Student: The target is a lipocalin-like domain-containing protein from Ohtaekwangia.

Its sequence is: MRALPLLGFLLLFACAEKDLTDLQAAWKIDSVYNYYNGYGLMTYGSDPEIIYHFQPDGRLRMTLDKEFRYLFYELKQDTLTYTDNKSRIVEKFTVLSISDEQLALQKKKTPLFNEKRQDRYEIRYLSKVHED

The starting nanobody, numbered sequentially along its chain, is: QVQLQESGGGLVQPGGSLRLSCAASGSTLIVLMTGWYRQDPGKGRELVALIFGNGNTDYAGSVKGRFTISRDNAKNTVYLEMSSLKPEDTAVYYCNAEYVLSGLLTEDFWGQGTQVTVSS

Modelled complex:
């Protein structure tokens, strides 16, 4: 057995586990960047806030003062996917960054015209909610 | 809270011109974009033209070069200047605006529509 290849494999696995561990927290959106073909707009803050809690059991709890909702989530490499209880995709993001304190999610958006060459997306910037 | 009011529709001969207006009231929200859609009876709504918060514009291929979308910030109004009108431009025209609301979500607002009829 080659020790170097095995060590490299363990490092890759440890990085994937750290991303999931970092994700499994409660988050709130601090800002959103909206982009369309060279036009960009950053907006900040919210009240009331939606709290996104990625639970260790694979559920995503979304909380707004009036109600709780549950979806399921899965993180594979840089792709974060939300599904309903029938495994239908509800949301799909590319994770741009994930750490102990910061999460950035990109969502490509449906083109507005039938024509191609539309680069339309949003980026959600989230911070961790600390309950203490 | 946001209300959109369209005006300027009517009957015009082929080759003629019309100016549609979409006036927004009660809005202090950040506008992401305002657009004109049109709908033939029995069909879905078709996007015609867009104008973004920074003034950039985009058009459906079928109207490019004939229609111009613009905005007057002082009047909080978006216009659609339509020229070289054809019978196939006959439709109900709807104004739509997408705003960024508190909570960082976007929300669509629609006007009630204005009829454009191009007929000889």
């Amino acid at each position: 057995m080659r020790a170097l290849p095995l060590l490299g494999f363990l490092l890759l696995f440890a990085c994937a586990e750290k991303d999931l561990t970092d994700l499994q927290a409660a988050w709130k959106i601090d800002s959103v960047y909206n982009y369309y073909n060279g036009y960009g707009l950053m907006t900040y803050g919210s009240d009331p806030e939606i709290i996104y809690h990625f639970q260790p059991d694979g559920r995503l709890r979304m909380t707004l003062d009036k109600e709780f909702r549950y979806l399921f989530y899965e993180l594979k490499q840089d792709t974060l996917t939300y599904t309903d209880n029938k495994s239908r995709i509800v949301e799909k993001f590319t994770v741009l960054s994930i750490s102990d304190e910061q999460l950035a999610l990109q969502k490509k958006k449906t083109p507005l015209f039938n024509e191609k060459r539309q680069d339309r997306y949003e980026i959600r910037y989230l911070s961790k909610v600390h309950e203490d | 809270q946001v209300q959109l009011q369209e005006s300027g529709g009517g009957l015009v001969q082929p080759g003629g011109s019309l100016r549609l207006s979409c006036a927004a009231s009660g809005s202090t929200l950040i506008v992401l974009m305002t657009g004109w859609y049109r709908q033939d009876p029995g069909k879905g709504r078709e996007l015609v033209a867009l104008i973004f918060g920074n003034g950039n514009t985009d058009y459906a291929g079928s109207v490019k070069g004939r229609f111009t979308i613009s905005r007057d910030n002082a009047k909080n109004t978006v216009y659609l200047e339509m020229s070289s009108l054809k019978p196939e431009d006959t439709a109900v025209y709807y104004c739509n605006a997408e705003y960024v609301l508190s909570g960082l979500l976007t929300e669509d607002f629609w006007g009630q529509g204005t009829q454009v009829t191009v007929s000889s």

Tutor: Every structure here, and every gain, loss or tie, is computed rather than measured.

Student: The first design carries S102R and G103M in CDR3. Ser102 grazes target Asp47, and Gly103 grazes Asp47 and Pro48. Is predicted affinity enhanced?

Tutor: Yes, enhanced, so this becomes the working design. Arg102 makes a backbone-to-backbone hydrogen bond with target Asp47, and Met103 rests against target Pro48, Ile50 and Leu64. Both may help secure this target loop.

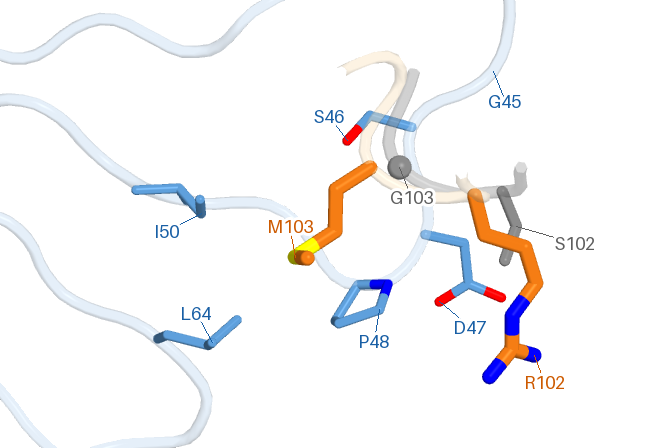
G103M and S102R, with old side chains gray, new ones orange, and target residues including Asp47, Pro48, Ile50 and Leu64 blue. The close-ups each come from a single predicted structure, whose polar contacts are dashed; the text follows the consensus of the predictions, so the two can differ.

Student: Binder Leu32 contacts target Asn34 and Leu41, Asp58 hydrogen-bonds to target Tyr36 and touches Phe113, and Tyr59 brushes that same ring. Do L32I, D58W and Y59F give better affinity?

Tutor: No, poorer predicted affinity, so we drop them. Ile32 retains only target Asn34, and neither Trp58 nor Phe59 holds a consistent contact. Those losses apparently outweigh the contacts gained elsewhere.

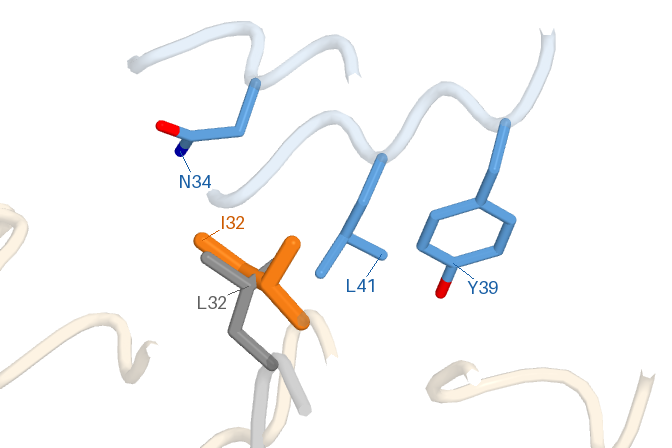
L32I beside target Asn34, Tyr39 and Leu41.

Student: In CDR2, Phe52 lies against target Tyr36 and Tyr39. Is binding enhanced by F52L?

Tutor: Yes, modelled binding is enhanced, and Leu52 joins the working design. It touches the same two tyrosines, so the contacts don't explain the gain. Perhaps the smaller hydrophobic side chain fits them more comfortably.

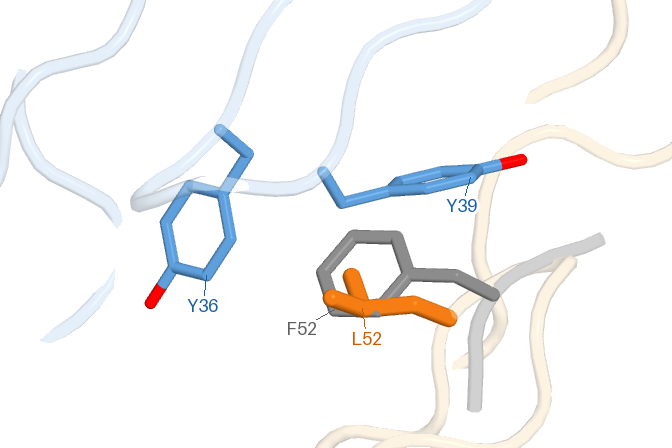
F52L beside target Tyr36 and Tyr39.

Student: Ile30 in CDR1 skims target Leu41 and Thr43, while Tyr59's backbone hydrogen-bonds to target Lys116. I30V with Y59F: keep or toss?

Tutor: Keep both; predicted binding improves. Val30 settles against target Leu41, and Phe59 preserves the backbone bond, which needs no hydroxyl. CDR3 also gains contacts with target Asp30, Val32 and Asp47 while losing a bond to Lys109, so the benefit may be partly indirect.

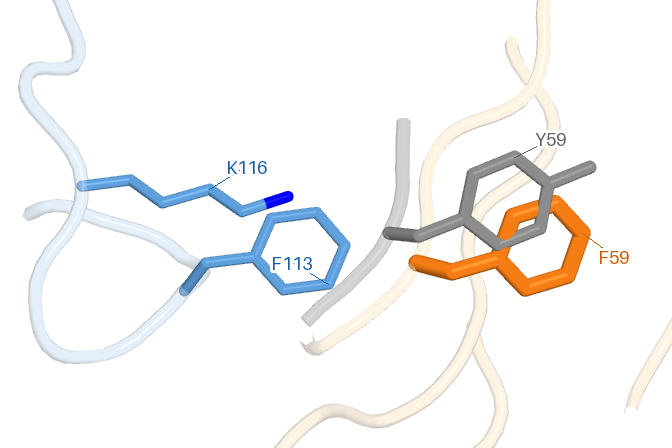
Y59F near target Phe113 and Lys116.

Student: In CDR3, Val100 touches target Val32 and Thr43, Arg102 hydrogen-bonds to target Asp47, and Leu104 nestles among target Ile29 to Val32 and Thr43 to Ser46. Would you expect V100T, R102Y and L104I to help engagement?

Tutor: No, they are expected to hinder it greatly, and the working design stands. No reliable bound arrangement emerges, so the new contacts are unknown. Branching nearer the backbone may spoil the fit at 104, but any of the three could be responsible.

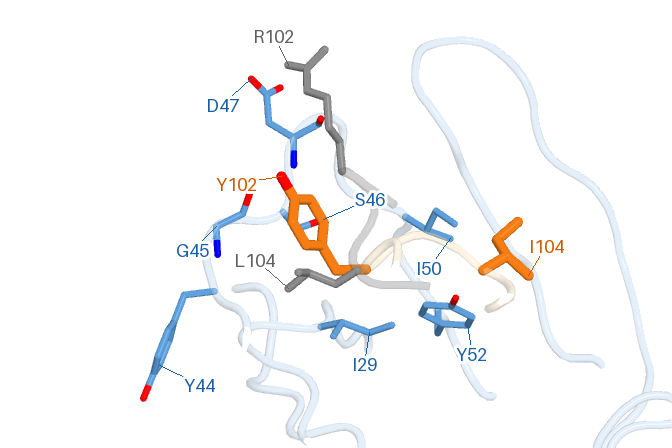
L104I and R102Y laid onto the earlier design's pose, near target Ile29, Tyr44, Asp47 and Ile50.

Student: What happens to affinity with R102F alone, given that Arg102 lies against target Asp47 and bonds to its backbone?

Tutor: Predicted affinity falls steeply, so arginine stays. Phe102 only skims target Ser46, Asp47 and Pro48, and the hydrogen bonds vanish. This acidic stretch of loop likely suits a positive hydrogen-bond donor better than a nonpolar ring.

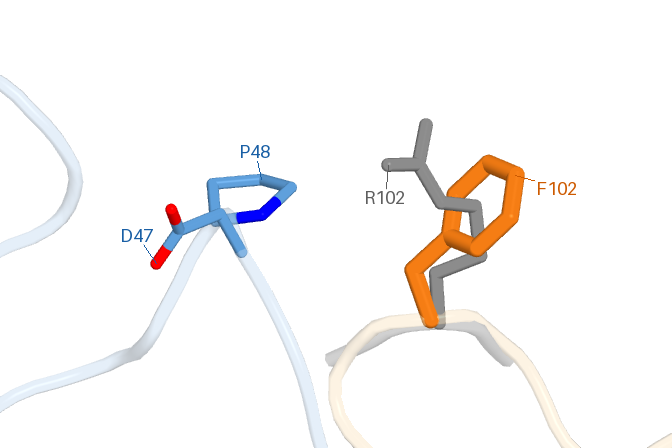
R102F beside target Asp47 and Pro48.

Student: Gly53 in CDR2 hardly reaches target Tyr39, and Glu98 in CDR3 forms salt bridges with target Lys109 and Arg120. Does the design with G53F and E98Q show enhanced affinity?

Tutor: No, computed affinity is diminished, and neither is kept. Phe53 covers target Tyr39, Gly40 and Leu41, but neutral Gln98 merely brushes target Leu112 and Arg120. Losing the charge pairing may cost more than the ring adds.

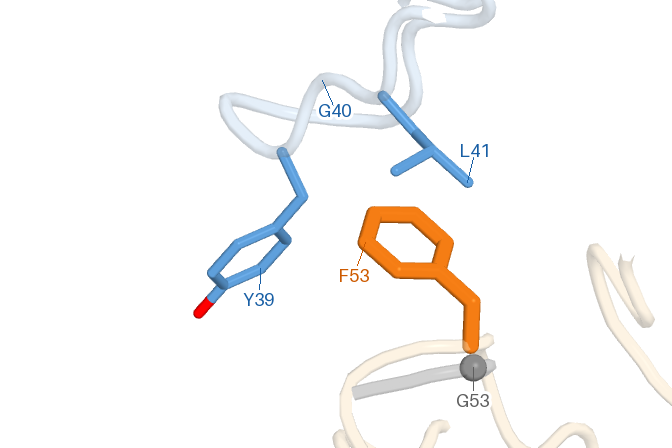
G53F beside target Tyr39, Gly40 and Leu41.

Student: Binder Val30 touches target Leu41, Leu52 meets target Tyr36 and Tyr39, and Leu104 fills its site between target Ile29 and Tyr44. Do V30Y, L52V and L104N give better affinity?

Tutor: No, far poorer predicted affinity, so we discard them. Tyr30 and Val52 retain their partners, with Tyr30 adding target Thr43. Asn104 hydrogen-bonds to target Thr43 and Gly45 but gives up much of leucine's packing. Polar bonds are probably a poor substitute there, though weakened contact with target Leu112 and Phe113 could also matter.

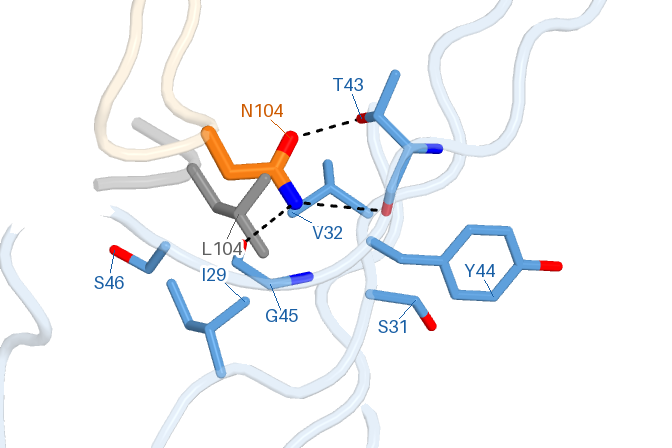
L104N among target Ile29, Val32, Thr43, Tyr44 and Gly45.

Student: Binder Asn54 rests on target Tyr39, Leu105 on target Ile50, and Thr106 hydrogen-bonds to target Asn34. Is binding enhanced by N54L, L105W and T106K?

Tutor: No, modelled binding is greatly diminished, and none carries forward. The binder shifts: Leu54 meets target Leu41, Trp105 meets target Leu64, and Lys106 finds no lasting partner. The bulkier CDR3 residues may not fit the earlier arrangement.

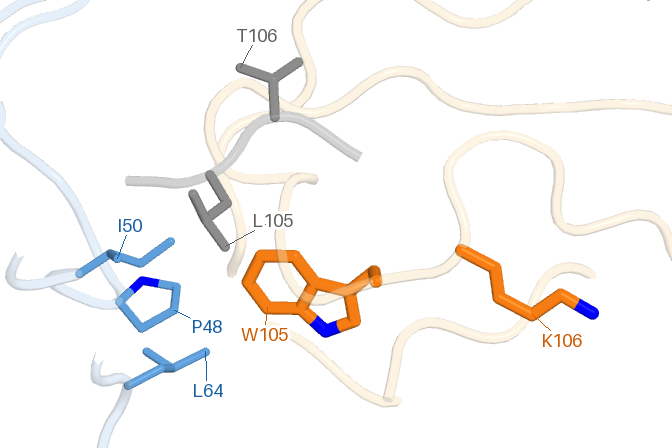
L105W and T106K near target Pro48, Ile50 and Leu64, with the old binder laid onto the new pose.

Student: Binder Met103 contacts target Pro48, Ile50 and Leu64, and its backbone bonds to target Ser46. M103T: keep or toss?

Tutor: Either, since predicted binding is about the same; the working design retains methionine. Thr103 loses target Leu64 but preserves the other contacts, suggesting that the longer reach is dispensable.

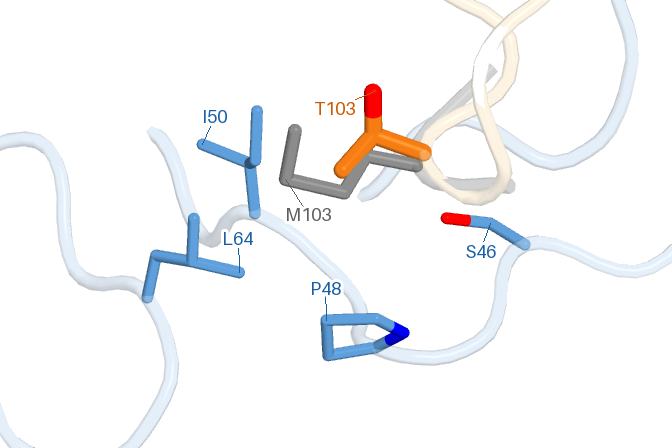
M103T near target Ser46, Pro48, Ile50 and Leu64.

Student: Binder Phe59 bonds through its backbone to target Lys116, and Leu104 spans the target strands bearing Val32 and Thr43. Would you expect F59M and L104F to help engagement?

Tutor: No, they are predicted to hinder it severely, so both go. Met59 keeps the backbone bond, whereas Phe104 loses target Asp30, Thr43 and Ser46. That points toward the flat ring fitting poorly despite being hydrophobic, although the pair doesn't isolate it.

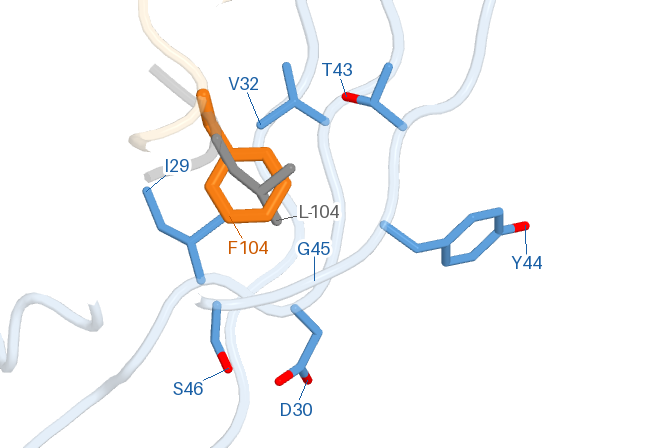
L104F among target Ile29, Asp30, Val32, Thr43 and Ser46.

Student: Binder Leu52 leans on target Tyr36 and Tyr39, and Leu104 on those same two strands. What happens to affinity with L52D and L104A?

Tutor: Computed affinity falls sharply, so both leucines stay. There is no trustworthy model of this complex to inspect. Plausibly, a charge against the tyrosines and a gap left by alanine undermine two hydrophobic contacts at once.

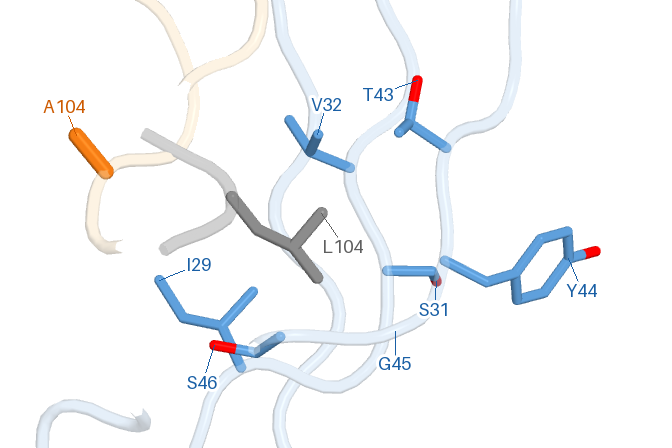
L104A laid onto the earlier design's pose, among target Ile29, Val32, Thr43 and Tyr44.

Student: Binder Val30 touches target Leu41, Leu32 now touches only target Asn34, and Met103 meets target Ser46, Pro48, Ile50 and Leu64. Does the design with V30I, L32M and M103T show enhanced affinity?

Tutor: Yes, predicted affinity is enhanced, and all three enter the working design. Met32 reaches target Asn34, Tyr39 and Leu41, Ile30 returns to a glancing contact, and Thr103 again gives up target Leu64. Since M103T alone is neutral, flexible Met32 is the likeliest contributor, though its effect isn't separated from the others.

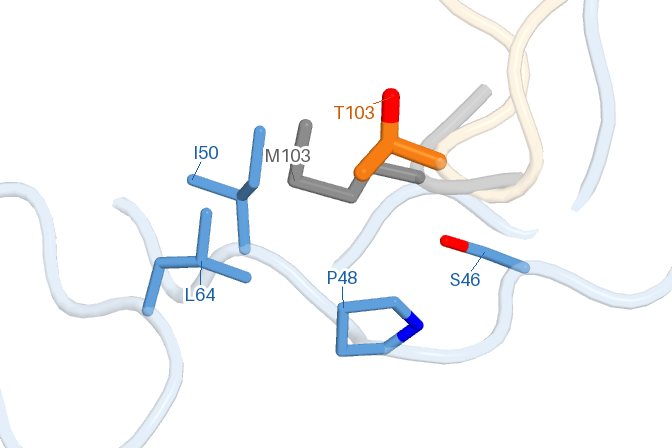
M103T beside target Ser46, Pro48, Ile50 and Leu64.

Student: Binder Leu52 still sits against target Tyr36 and Tyr39, while Thr106 just grazes target Asn34, Lys109 and Glu122. Do L52I and T106N give better affinity?

Tutor: No, poorer modelled affinity, so neither is adopted. Ile52 touches both tyrosines and Asn106 gains a hydrogen bond to target Asn34, which leaves the decline unexplained by the contacts.

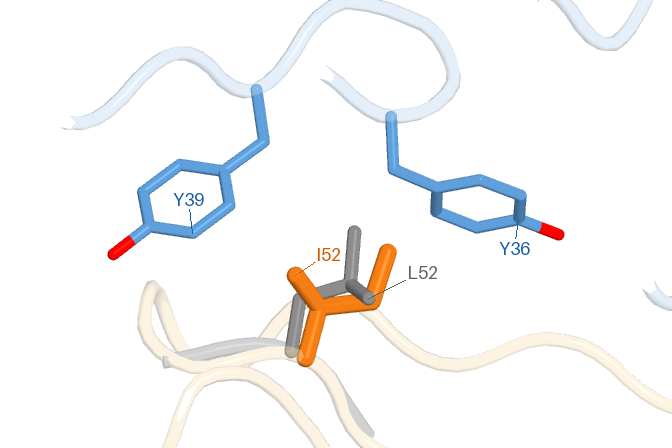
L52I beside target Tyr36 and Tyr39.

Student: Binder Asp58 touches target Phe113, pairs with Lys116's charge and hydrogen-bonds to Gln118. Binder Val100 rests on target Thr43. Is binding enhanced by D58Y and V100N?

Tutor: No, predicted binding is much diminished, and we set both aside. Tyr58 keeps target Phe113 and bonds to target Asn37, but loses Lys116 and Gln118. Asn100 adds a hydrogen bond to target Thr43, while the backbone bonds from binder Phe59 and Thr103 disappear. The new bonds apparently cannot replace that polar network.

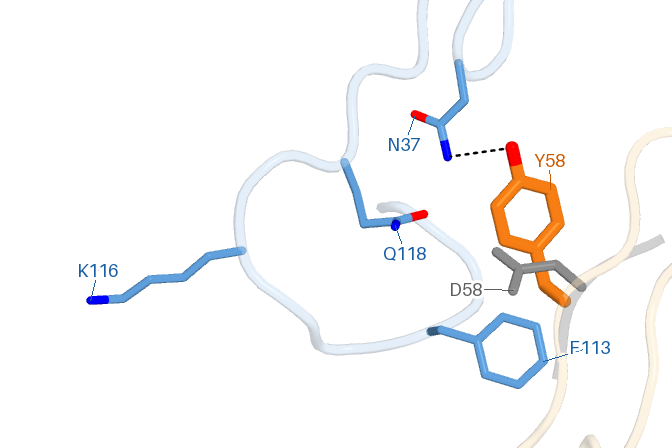
D58Y near target Asn37, Phe113, Lys116 and Gln118.

Student: In CDR2, Gly53 brushes target Tyr39 and Asn54 lies against it. What happens to affinity with G53R and N54I?

Tutor: Predicted affinity falls a long way, leaving the working design unchanged. The binder sits differently, with Arg53 forming a salt bridge to target Asp47 and Ile54 lacking a stable contact. Asp47 is CDR3's partner in the working design, so the new bridge probably comes at the expense of the original interface.

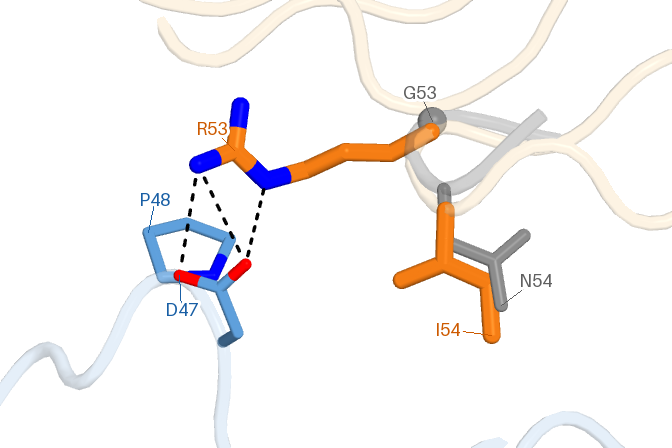
G53R and N54I with target Asp47 and Pro48, the old binder laid onto the new pose.

Student: Which design ranks best overall?

Tutor: The one carrying L32M, F52L, Y59F, S102R and G103T relative to the start. It is predicted to bind far better than the starting nanobody, with a confidently modelled interface.

Its sequence is: QVQLQESGGGLVQPGGSLRLSCAASGSTLIVMMTGWYRQDPGKGRELVALILGNGNTDFAGSVKGRFTISRDNAKNTVYLEMSSLKPEDTAVYYCNAEYVLRTLLTEDFWGQGTQVTVSS

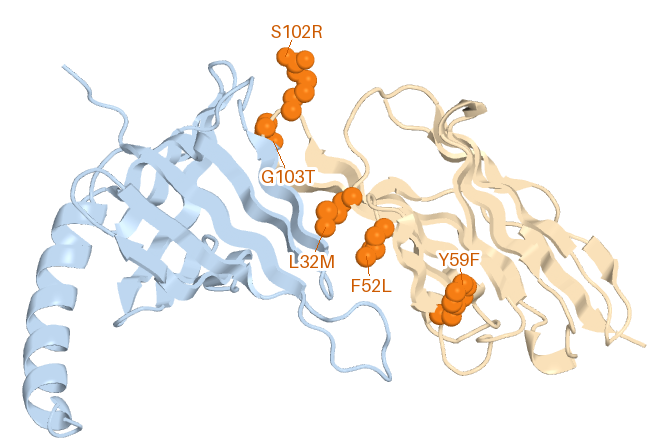
The whole final complex, with the target pale blue, the binder pale orange, and side chains that differ from the start as orange spheres.

Student: What does this target want from a binder?

Tutor: In CDR3, the predictions favor Leu104 against the target strands bearing Val32 and Thr43. Every design replacing it fares far worse, though always with other mutations present. They also favor Arg102 bonding to target Asp47, methionine or threonine at 103 against target Pro48 and Ile50, Val100 on target Thr43, and acidic Glu98 facing target Arg120.

Around target Tyr36, Tyr39 and Leu41, they favor fitted, nonaromatic side chains: flexible Met32, leucine over phenylalanine at 52, and Asn54 alongside. Binder Met33, Leu47 and Leu50 supply a hydrophobic surface for target Leu112 and Phe113, while Asp58 answers target Lys116 and Gln118.

They disfavor aromatic rings at binder position 102 and, judging from combined mutations, at 58 and 104, along with added bulk at 53, 105 or 106. Above all, they argue against trading close packing or a salt bridge for a new hydrogen bond.